# Designing a Minibinder Against an SsgA-Family Regulator

The target is an SsgA family sporulation/cell division regulator from Catenulisporales.

Target sequence: MLATHEQPLKTHVVTSDTRMAGVPAVLRYRSDDPFAVRLAFLDVDPDGDPDGDPDGGADGEEGAADGTGAVTDAIEWVFARDLLTDGLHTPTGEGDVHVWPFGPSDLMIELRSGASTALVITPQAAVRMFLCHAYAIVPAGSEPRHLDLDRALARLVDHGQG

Starting binder sequence: RRFDGMSSDEIYEELREILNELQELSKEKIDDEEEREEAIAALAILQRDLRQLYKADPDTEEEFEDLMEKLEEALDEIPNR

Modelled complex:
């Protein structure tokens, strides 16, 4: 059975050694992908005075082809749940995502894409809350029971067979 | 990249000087939100640079830990992040 959790995040993205920009984001967890977490940045138009956030208006479940009725494809970063957990305590990183504590109450998330990097500052409290919920859904050590092995095996059979 | 062409030792000395200045600023009461954000952005870049240096040269662990401790003190003294 699929269980999910989302945690809104206030992030600040460092744009230079003297400037930052506030960017709303969300952390997502799905029990059918138990080892991973997802971080998505919400595209905010600076032109206008935004009406408050629509309740459930971020319809990320529908995909990019939804046109005007849903949020456009936000870039989503997928990385290990344990990387985020370990990064709250000690610098941890693999490939494109590195996480480490930043001051007493913040967390740094470094994201690499080709030659570009982004430094993202977010409150530890929100990340801890998210992880508490994620581990309540799928406890540490129980992830293989929630992994969709049938889907993974079906992909291998389908890939090699008709 | 302002550290291009410098050795690890030279970069650590430069970062220490920058951090000393930022630490002095963070001890002052920063009333301007823009100045606070500038200090935080500078400390964030500095911390990333320190971590990259240590990853590239783990034999510098003692200098890395010393500067990281100073950096954490500076962040702790900026009251609203």
């Amino acid at each position: 059975m699929l269980a999910t959790h989302e945690q809104p995040l206030k992030t600040h993205v460092v744009t230079s050694d003297t400037r930052m920009a506030g960017v709303p984001a969300v952390l997502r967890y799905r029990s059918d992908d138990p080892f991973a977490v997802r971080l998505a940045f919400l595209d905010v138009d600076p032109d206008g005075d935004p009406d408050g956030d629509p309740d459930g208006g971020a319809d990320g479940e529908e995909g990019a082809a939804d046109g005007t009725g849903a949020v456009t494809d936000a870039i989503e970063w997928v990385f290990a749940r344990d990387l985020l957990t370990d990064g709250l305590h000690t610098p941890t990183g693999e490939g494109d995502v590195h996480v480490w504590p930043f001051g007493p109450s913040d967390l740094m998330i470094e994201l690499r894409s080709g030659a570009s990097t982004a430094l993202v500052i977010t409150p530890q409290a929100a990340v801890r809350m998210f992880l508490c919920h994620a581990y309540a859904i799928v406890p540490a050590g129980s992830e293989p029971r929630h992994l969709d092995l049938d889907r993974a095996l079906a992909r291998l059979v389908d890939h090699g067979q008709g | 990249r302002r550290f291009d062409g410098m050795s690890s030792d030279e970069i650590y000395e430069e970062l220490r000087e920058i951090l000393n200045e930022l630490q002095e600023l963070s001890k002052e009461k920063i009333d301007d939100e823009e100045e606070r954000e500038e200090a935080i952005a500078a400390l964030a870049i500095l911390q990333r640079d320190l971590r990259q240096l240590y990853k590239a040269d783990p034999d510098t662990e003692e200098e890395f830990e010393d500067l990281m401790e100073k950096l954490e003190e500076a962040l702790d003294e900026i009251p609203n992040r």

Everything reported here is computed: a structure prediction model's score for the interface, not a laboratory measurement, decides how each design is judged.

## Design 1: Ala41Gly/Arg51Lys

The starting design served as the first template. Both edits fell on the binder's helix 2. Ala41 had packed against the target's Thr18 and Arg19, while Arg51, further along the helix, had lain against the target's Pro91 and Trp100. Glycine removed a methyl group; lysine kept the positive charge but changed the shape of the side chain.

The pair was predicted to be strongly harmful, and the template stayed as it was. The model could not place the altered binder with confidence, so there are no new contacts to read. Glycine makes a helix more flexible, which may have contributed, but the two edits were not separated.

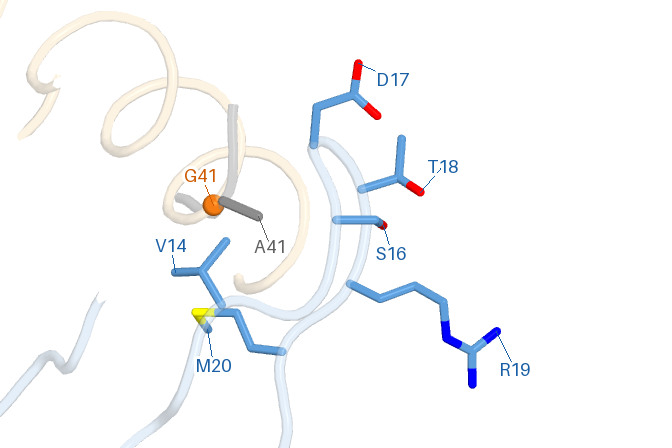
Ala41Gly, with the variant laid onto the earlier design's pose: old side chain gray, new one orange, and target residues, including Thr18 and Arg19, blue. In every panel, a dashed line is a polar contact in that particular model; the text follows the consensus of the predictions, so the two can differ.

## Design 2: Ala42Ser/Leu75Ala

Ala42, on helix 2, had made only slight contact with the target's Asp17. Leu75, on helix 3, had packed on the target's Phe102 and Gly103. The first edit added a hydroxyl group; the second cut a greasy side chain down to a methyl.

Together they were predicted to be harmless, with no real change, and neither was carried forward. Ser42 formed a hydrogen bond from its side chain to the backbone of Asp17, alongside one between the two backbones. Ala75 kept only light contact with Gly103 and Pro104. Nearby, the binder's Leu43 gained packing on Phe102 while Gln47 lost it. A gain at 42 may have offset a loss of hydrophobic contact at 75.

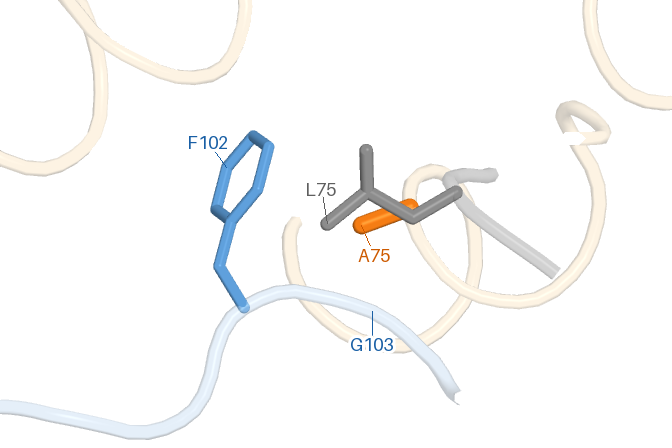
Leu75Ala beside the target's Phe102 and Gly103.

## Design 3: Ala41Asn

This single edit returned to Ala41, the helix 2 residue resting on the target's Thr18 and Arg19. Asparagine is larger than alanine and carries a polar amide.

Predicted binding was far weaker, so the template did not change. Once more the model gave no dependable placement. A likely reading is that the spot has little tolerance for added polar bulk.

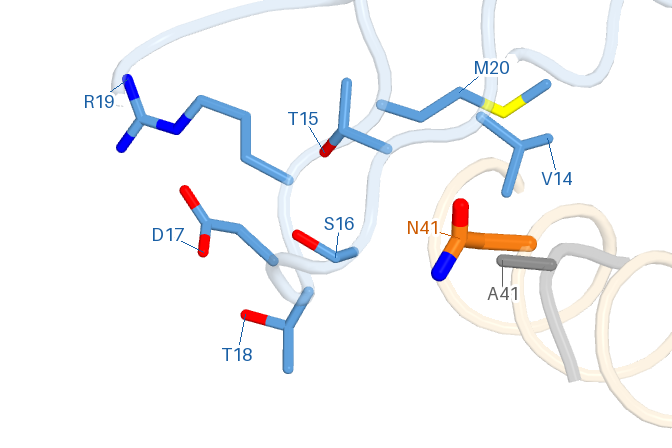
Ala41Asn near the target's Thr18, Arg19 and Met20.

## Design 4: Arg51His

Arg51 had packed on the target's Pro91 and Trp100. Histidine replaced its long, charged chain with a shorter aromatic ring.

The edit was predicted to strengthen binding and was carried into the template. His51 touched the same two residues, Pro91 and Trp100, so the contact list alone does not explain the gain. An aromatic ring may simply suit the ring of Trp100 better than a flexible charged chain does.

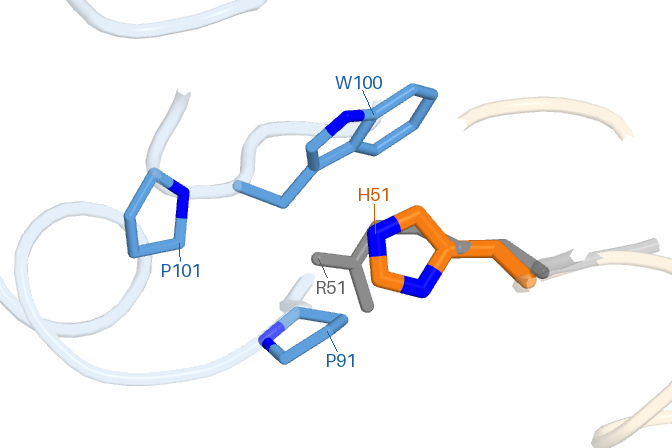
Arg51His against the target's Pro91 and Trp100.

## Design 5: Ala42Ser

Here the serine at 42 was tried alone, on the template that now held His51. Ala42 had barely reached the target's Asp17.

Predicted binding was stronger, and Ser42 joined the template. Its side chain hydrogen-bonded to the backbone of Asp17, and a backbone-to-backbone hydrogen bond formed as well. Gln47 lost its packing on Trp100 in exchange. The small hydroxyl probably helped by giving the binder a polar partner for Asp17 where alanine had none.

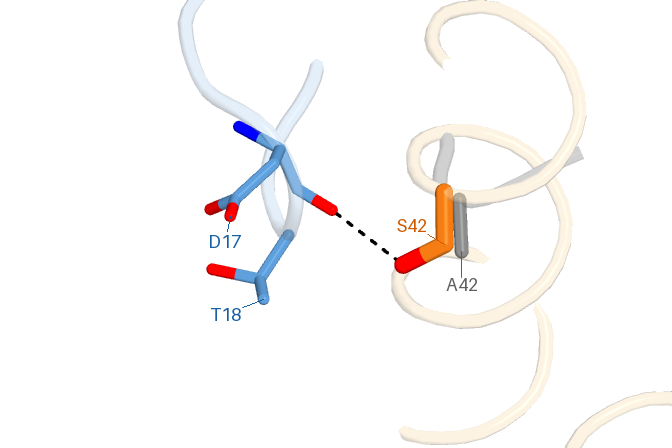
Ala42Ser beside the target's Asp17 and Thr18.

## Design 6: Ala41Trp

Position 41 was edited again, this time from alanine to tryptophan, the largest side chain. The alanine had been packing on the target's Thr18 and Arg19.

The edit was predicted to be severely harmful, and the template was kept. No trustworthy pose emerged. The large ring system was probably too big for the space that alanine had occupied.

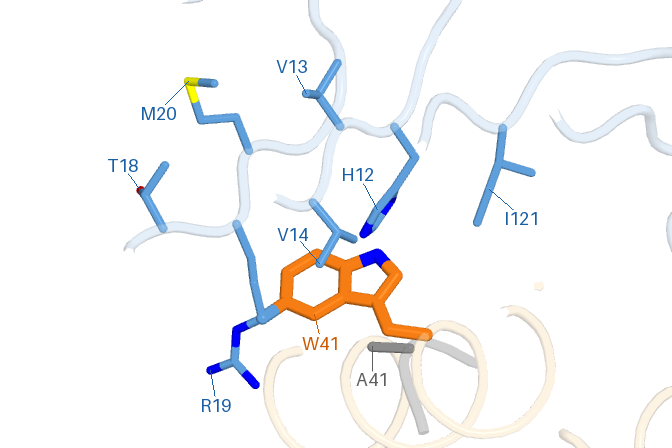
Ala41Trp among target residues including Thr18, Arg19 and Met20.

## Design 7: Arg48Ala/Pro79Tyr

Arg48, on helix 2, had packed on the target's Trp100 and Leu119. Pro79, near the end of helix 3, had made no steady contact with the target. One edit trimmed a long charged chain; the other introduced an aromatic ring with a hydroxyl.

The pair was predicted to strengthen binding, and both edits entered the template. Ala48 still packed on Trp100 and Leu119. Tyr79 packed on Pro104 and Asp106 and hydrogen-bonded to Asp106. There were costs: Gln47 lost a hydrogen bond to the backbone of Pro101, and the binder's Lys55 came close to the target's Arg112, a like charge. The new tyrosine contacts are a plausible source of the gain, though the edits were never tested apart.

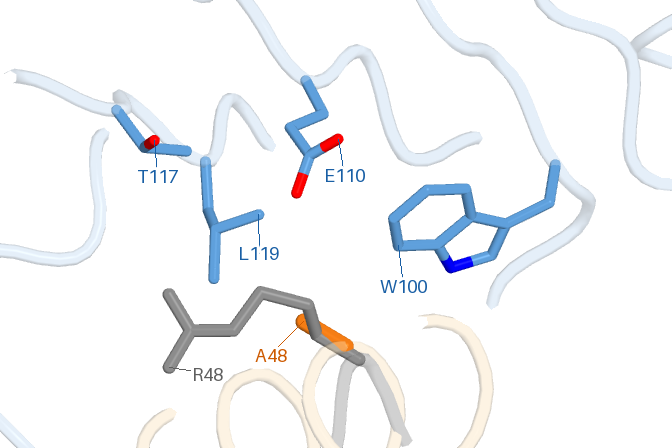
Arg48Ala near the target's Trp100 and Leu119.

## Design 8: Ile45Gly/Tyr79Leu

Ile45, on helix 2, had packed on the target's Val14 and Asp17. Tyr79 had both packed on Pro104 and Asp106 and hydrogen-bonded to Asp106. Glycine removed the first side chain; leucine kept bulk at 79 but no polar group.

Predicted binding was weaker, and the template stood. Gly45 kept only a faint contact, with Leu119, while Leu79 packed on Pro104 alone. Lost hydrophobic contact at 45 and the lost hydrogen bond at 79 may both have mattered; their shares are unknown.

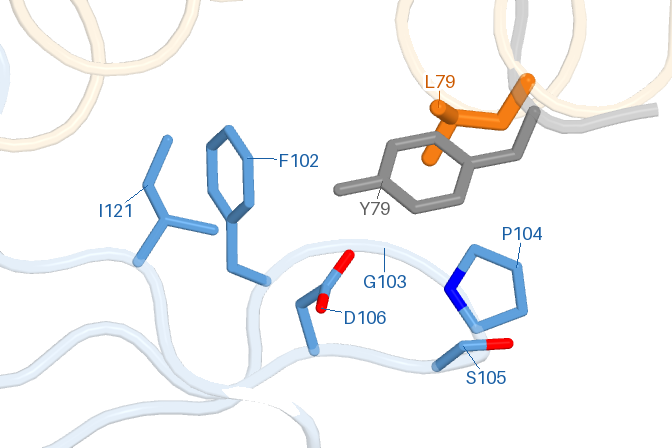
Tyr79Leu near the target's Pro104 and Asp106.

## Design 9: Glu34Val/Glu37Arg/Leu75Phe/Tyr79Arg

Four edits came together. On helix 2, Glu34 had lightly touched the target's Arg19, and Glu37 had packed on Met20. On helix 3, Leu75 had packed on Phe102 and Gly103, and Tyr79 had held Pro104 and Asp106.

The set was predicted to be strongly harmful, and none of it was kept. Val34 lost its contact, Arg37 still packed on Met20, and Phe75 still packed on Phe102 and Gly103. Arg79 formed a salt bridge with Asp106 but no longer packed on Pro104. Removing negative charge near Arg19 may have contributed, but no single edit can be blamed.

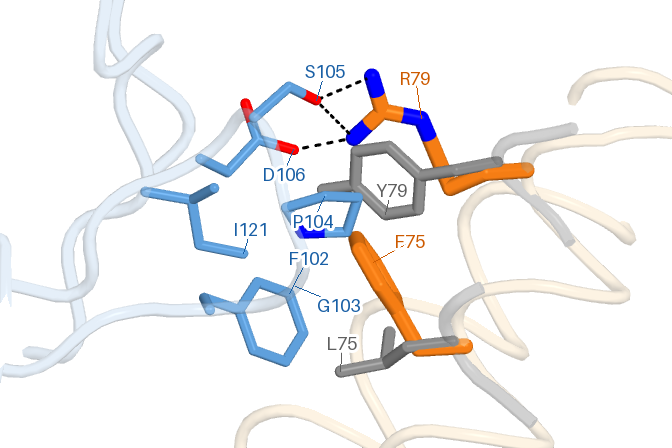
Tyr79Arg and Leu75Phe near the target's Phe102, Gly103 and Asp106.

## Design 10: Tyr79Arg

The arginine at 79 was now tried alone. It replaced a tyrosine that had packed on the target's Pro104 and Asp106 and hydrogen-bonded to the latter.

The edit was predicted to weaken binding, and Tyr79 remained. Arg79 made a salt bridge with Asp106. Elsewhere, Ala41 gained packing on Met20 and Gln47 a hydrogen bond to the backbone of Pro101, but Ser42 lost both hydrogen bonds with Asp17 and Leu75 lost its contact with Gly103. Charge pairing alone probably did not make up for the ring's packing and the contacts lost elsewhere.

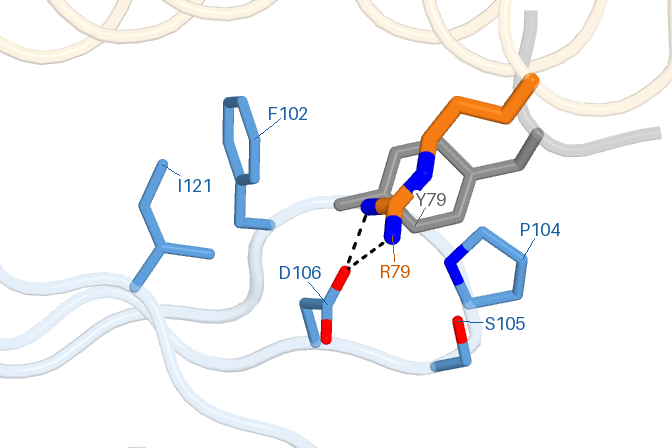
Tyr79Arg facing the target's Pro104 and Asp106.

## Design 11: Glu37Asp

Glu37, on helix 2, had packed on the target's Met20. Aspartate carries the same negative charge on a side chain one carbon shorter.

Predicted binding was essentially unchanged, and the edit was not carried forward. Asp37 still packed on Met20, which fits so conservative a swap.

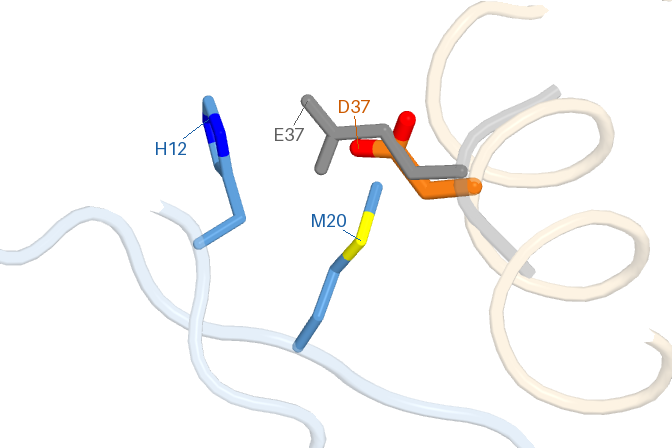
Glu37Asp beside the target's His12 and Met20.

## Design 12: Ser42Asp/Ala44Pro/Ala48Tyr/Tyr79Trp

Three of these edits were on helix 2. Ser42 had hydrogen-bonded with Asp17, Ala44 had packed on Phe102, and Ala48 had packed on Trp100 and Leu119. The fourth, on helix 3, replaced the tyrosine that held Pro104 and Asp106.

The combination was predicted to be strongly harmful, and the template was unchanged. The model settled on no reliable arrangement. Proline within a helix tends to disrupt it, so Pro44 is a reasonable suspect, but nothing here isolates it.

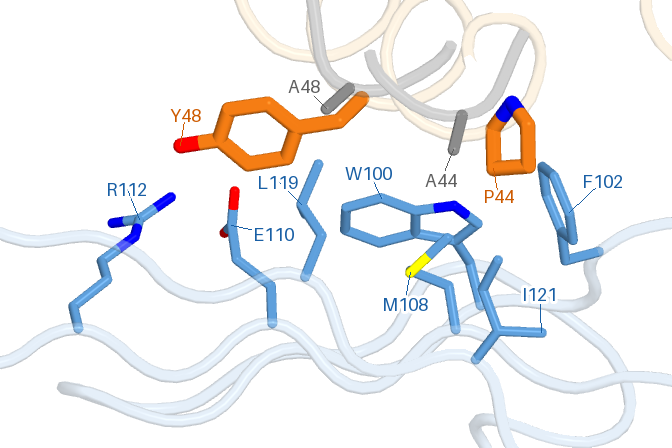
Ala48Tyr and Ala44Pro, with the variant laid onto the earlier design's pose, near the target's Trp100, Phe102 and Leu119.

## Design 13: Glu38Gln/Ala41Gln/Leu43Met/Gln47Ile

All four edits lay on helix 2. Glu38 had packed on the target's Thr18, Ala41 on Thr18 and Arg19, and Leu43 had only grazed Phe102. Gln47 had packed on and hydrogen-bonded to Trp100.

Predicted binding was far weaker, and nothing was carried over. Gln38 lost steady contact, while Gln41 shifted to Val14 and Met20. Met43 packed on Phe102, and Ile47 packed on Trp100, Phe102 and Met108 without a hydrogen bond. Ser42 also lost its hydrogen bonds with Asp17, and Ile45 its packing there. The added hydrophobic contact evidently did not compensate, though the edits cannot be ranked.

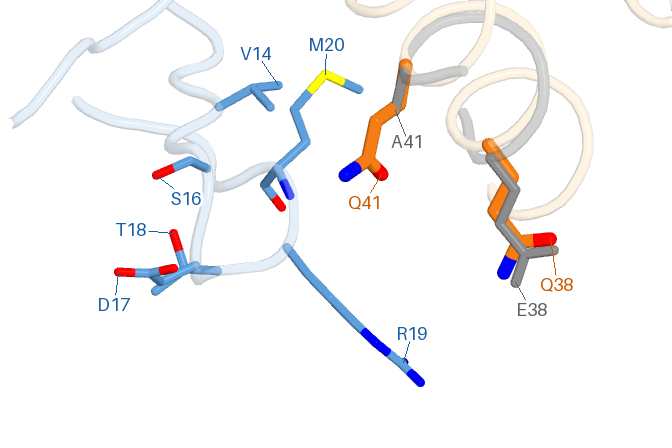
Ala41Gln and Glu38Gln near the target's Thr18, Arg19 and Met20.

## Design 14: Gln47Phe

Gln47 had packed on the target's Trp100 and hydrogen-bonded to it. Phenylalanine offered an aromatic ring but no hydrogen-bonding group.

The edit was predicted to be harmful, and Gln47 stayed. Phe47 packed on Trp100, Phe102 and Met108, while neighboring Ala48 lost its packing on Trp100. The missing hydrogen bond is a likely reason that more hydrophobic contact brought no benefit.

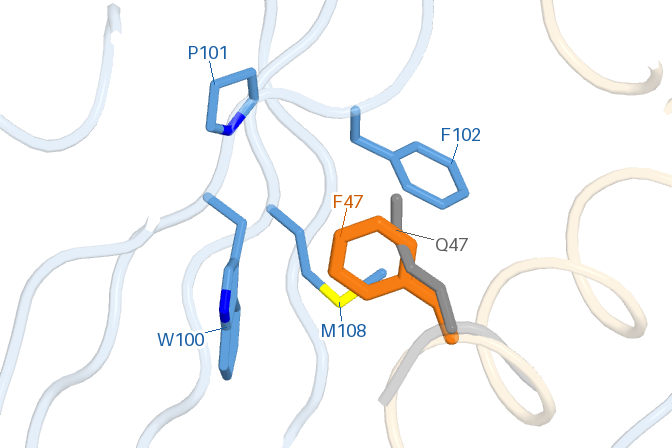
Gln47Phe among the target's Trp100, Phe102 and Met108.

## Design 15: Glu14Leu/Ile18Lys/Leu46Val/Gln47Ser

Glu14 and Ile18, on helix 1, and Leu46, on helix 2, had made no steady contact with the target. Gln47 had packed on and hydrogen-bonded to Trp100; serine is smaller but still polar.

The set was predicted to be helpful, and all four edits joined the template. Positions 14, 18 and 46 still did not touch the target. Ser47 kept the hydrogen bond to Trp100 and packed on Phe102. Elsewhere, Lys55 gained a hydrogen bond to His98, and Glu72 one to the backbone of Gly103. These polar contacts may underlie the gain, but the contributions of the four edits remain unresolved.

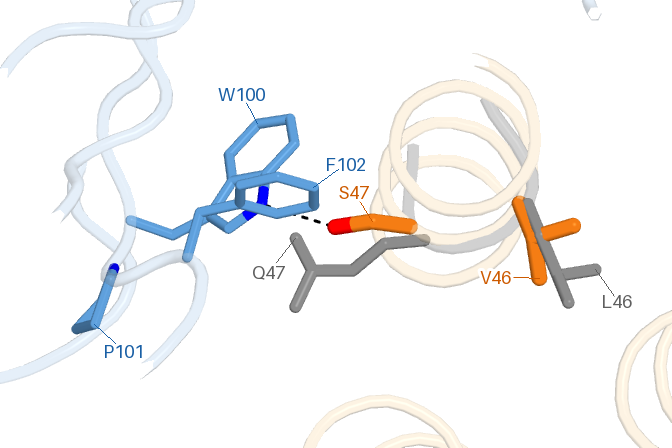
Gln47Ser and Leu46Val near the target's Trp100 and Phe102.

## Design 16: Arg1Met/Ala41Leu/Ala44Glu/Tyr79Ile

Arg1, in a terminal loop, had made no steady contact. Ala41 had packed on the target's Thr18 and Arg19, Ala44 on Phe102, and Tyr79 on Pro104 and Asp106, with a hydrogen bond to Asp106.

Together the edits were predicted to be strongly harmful, and the template was retained. No confident placement resulted. Glu44 would put a charge where a small nonpolar group had met Phe102, one possible cause among several.

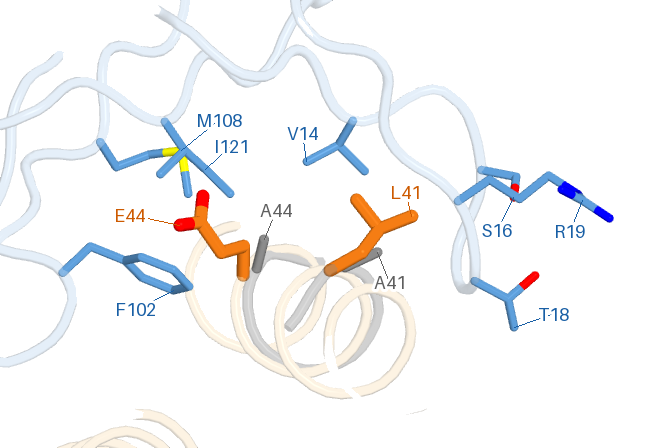
Ala41Leu and Ala44Glu, with the variant laid onto the earlier design's pose, near the target's Thr18, Arg19 and Phe102.

## The Final Design

Design 15 was the overall best, with far stronger predicted binding than the starting design. It carries Glu14Leu, Ile18Lys, Ala42Ser, Leu46Val, Gln47Ser, Arg48Ala, Arg51His and Pro79Tyr.

Final binder sequence: RRFDGMSSDEIYELLREKLNELQELSKEKIDDEEEREEAIASLAIVSADLHQLYKADPDTEEEFEDLMEKLEEALDEIYNR

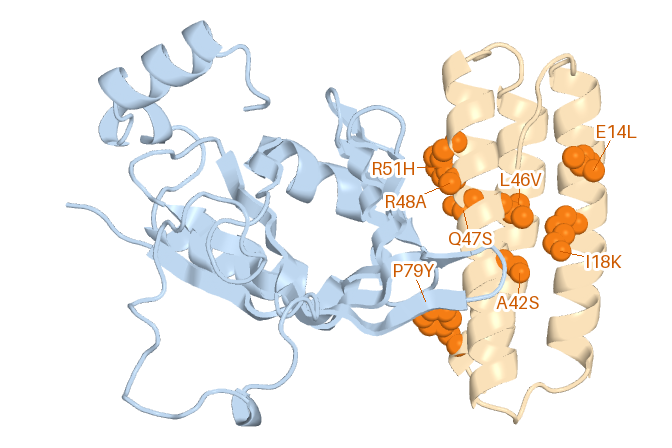
The whole final complex, with the target pale blue, the binder pale orange, and the side chains that differ from the start shown as orange spheres.

## What This Target Wants from a Binder

The predictions favor a binder whose helix 2 carries most of the interface, with helix 3 closing over the target's Phe102 to Asp106 stretch.

Position 41 calls for alanine. Asparagine and tryptophan each failed alone, and glycine, glutamine and leucine failed in combinations, so neither trimming nor enlarging it is favored. Position 42 suits a small polar serine that can hydrogen-bond to the backbone of the target's Asp17. Position 51 favors histidine against Pro91 and Trp100.

Position 47 seems to need a polar side chain that hydrogen-bonds to Trp100: phenylalanine was unfavorable alone and isoleucine within a group, while serine appeared in a successful one. At 79, tyrosine is favored over arginine; leucine, isoleucine and tryptophan appeared only in unfavorable sets. Alanine at 48 arrived alongside Tyr79, so its own value is uncertain.

Position 37 tolerates either acidic residue. Hydrophobic side chains at 45 and 75 look worth keeping, as does alanine at 44, but these rest on combined edits. Above all, the predictions advise against crowding helix 2 or giving up its polar contacts for extra hydrophobic surface.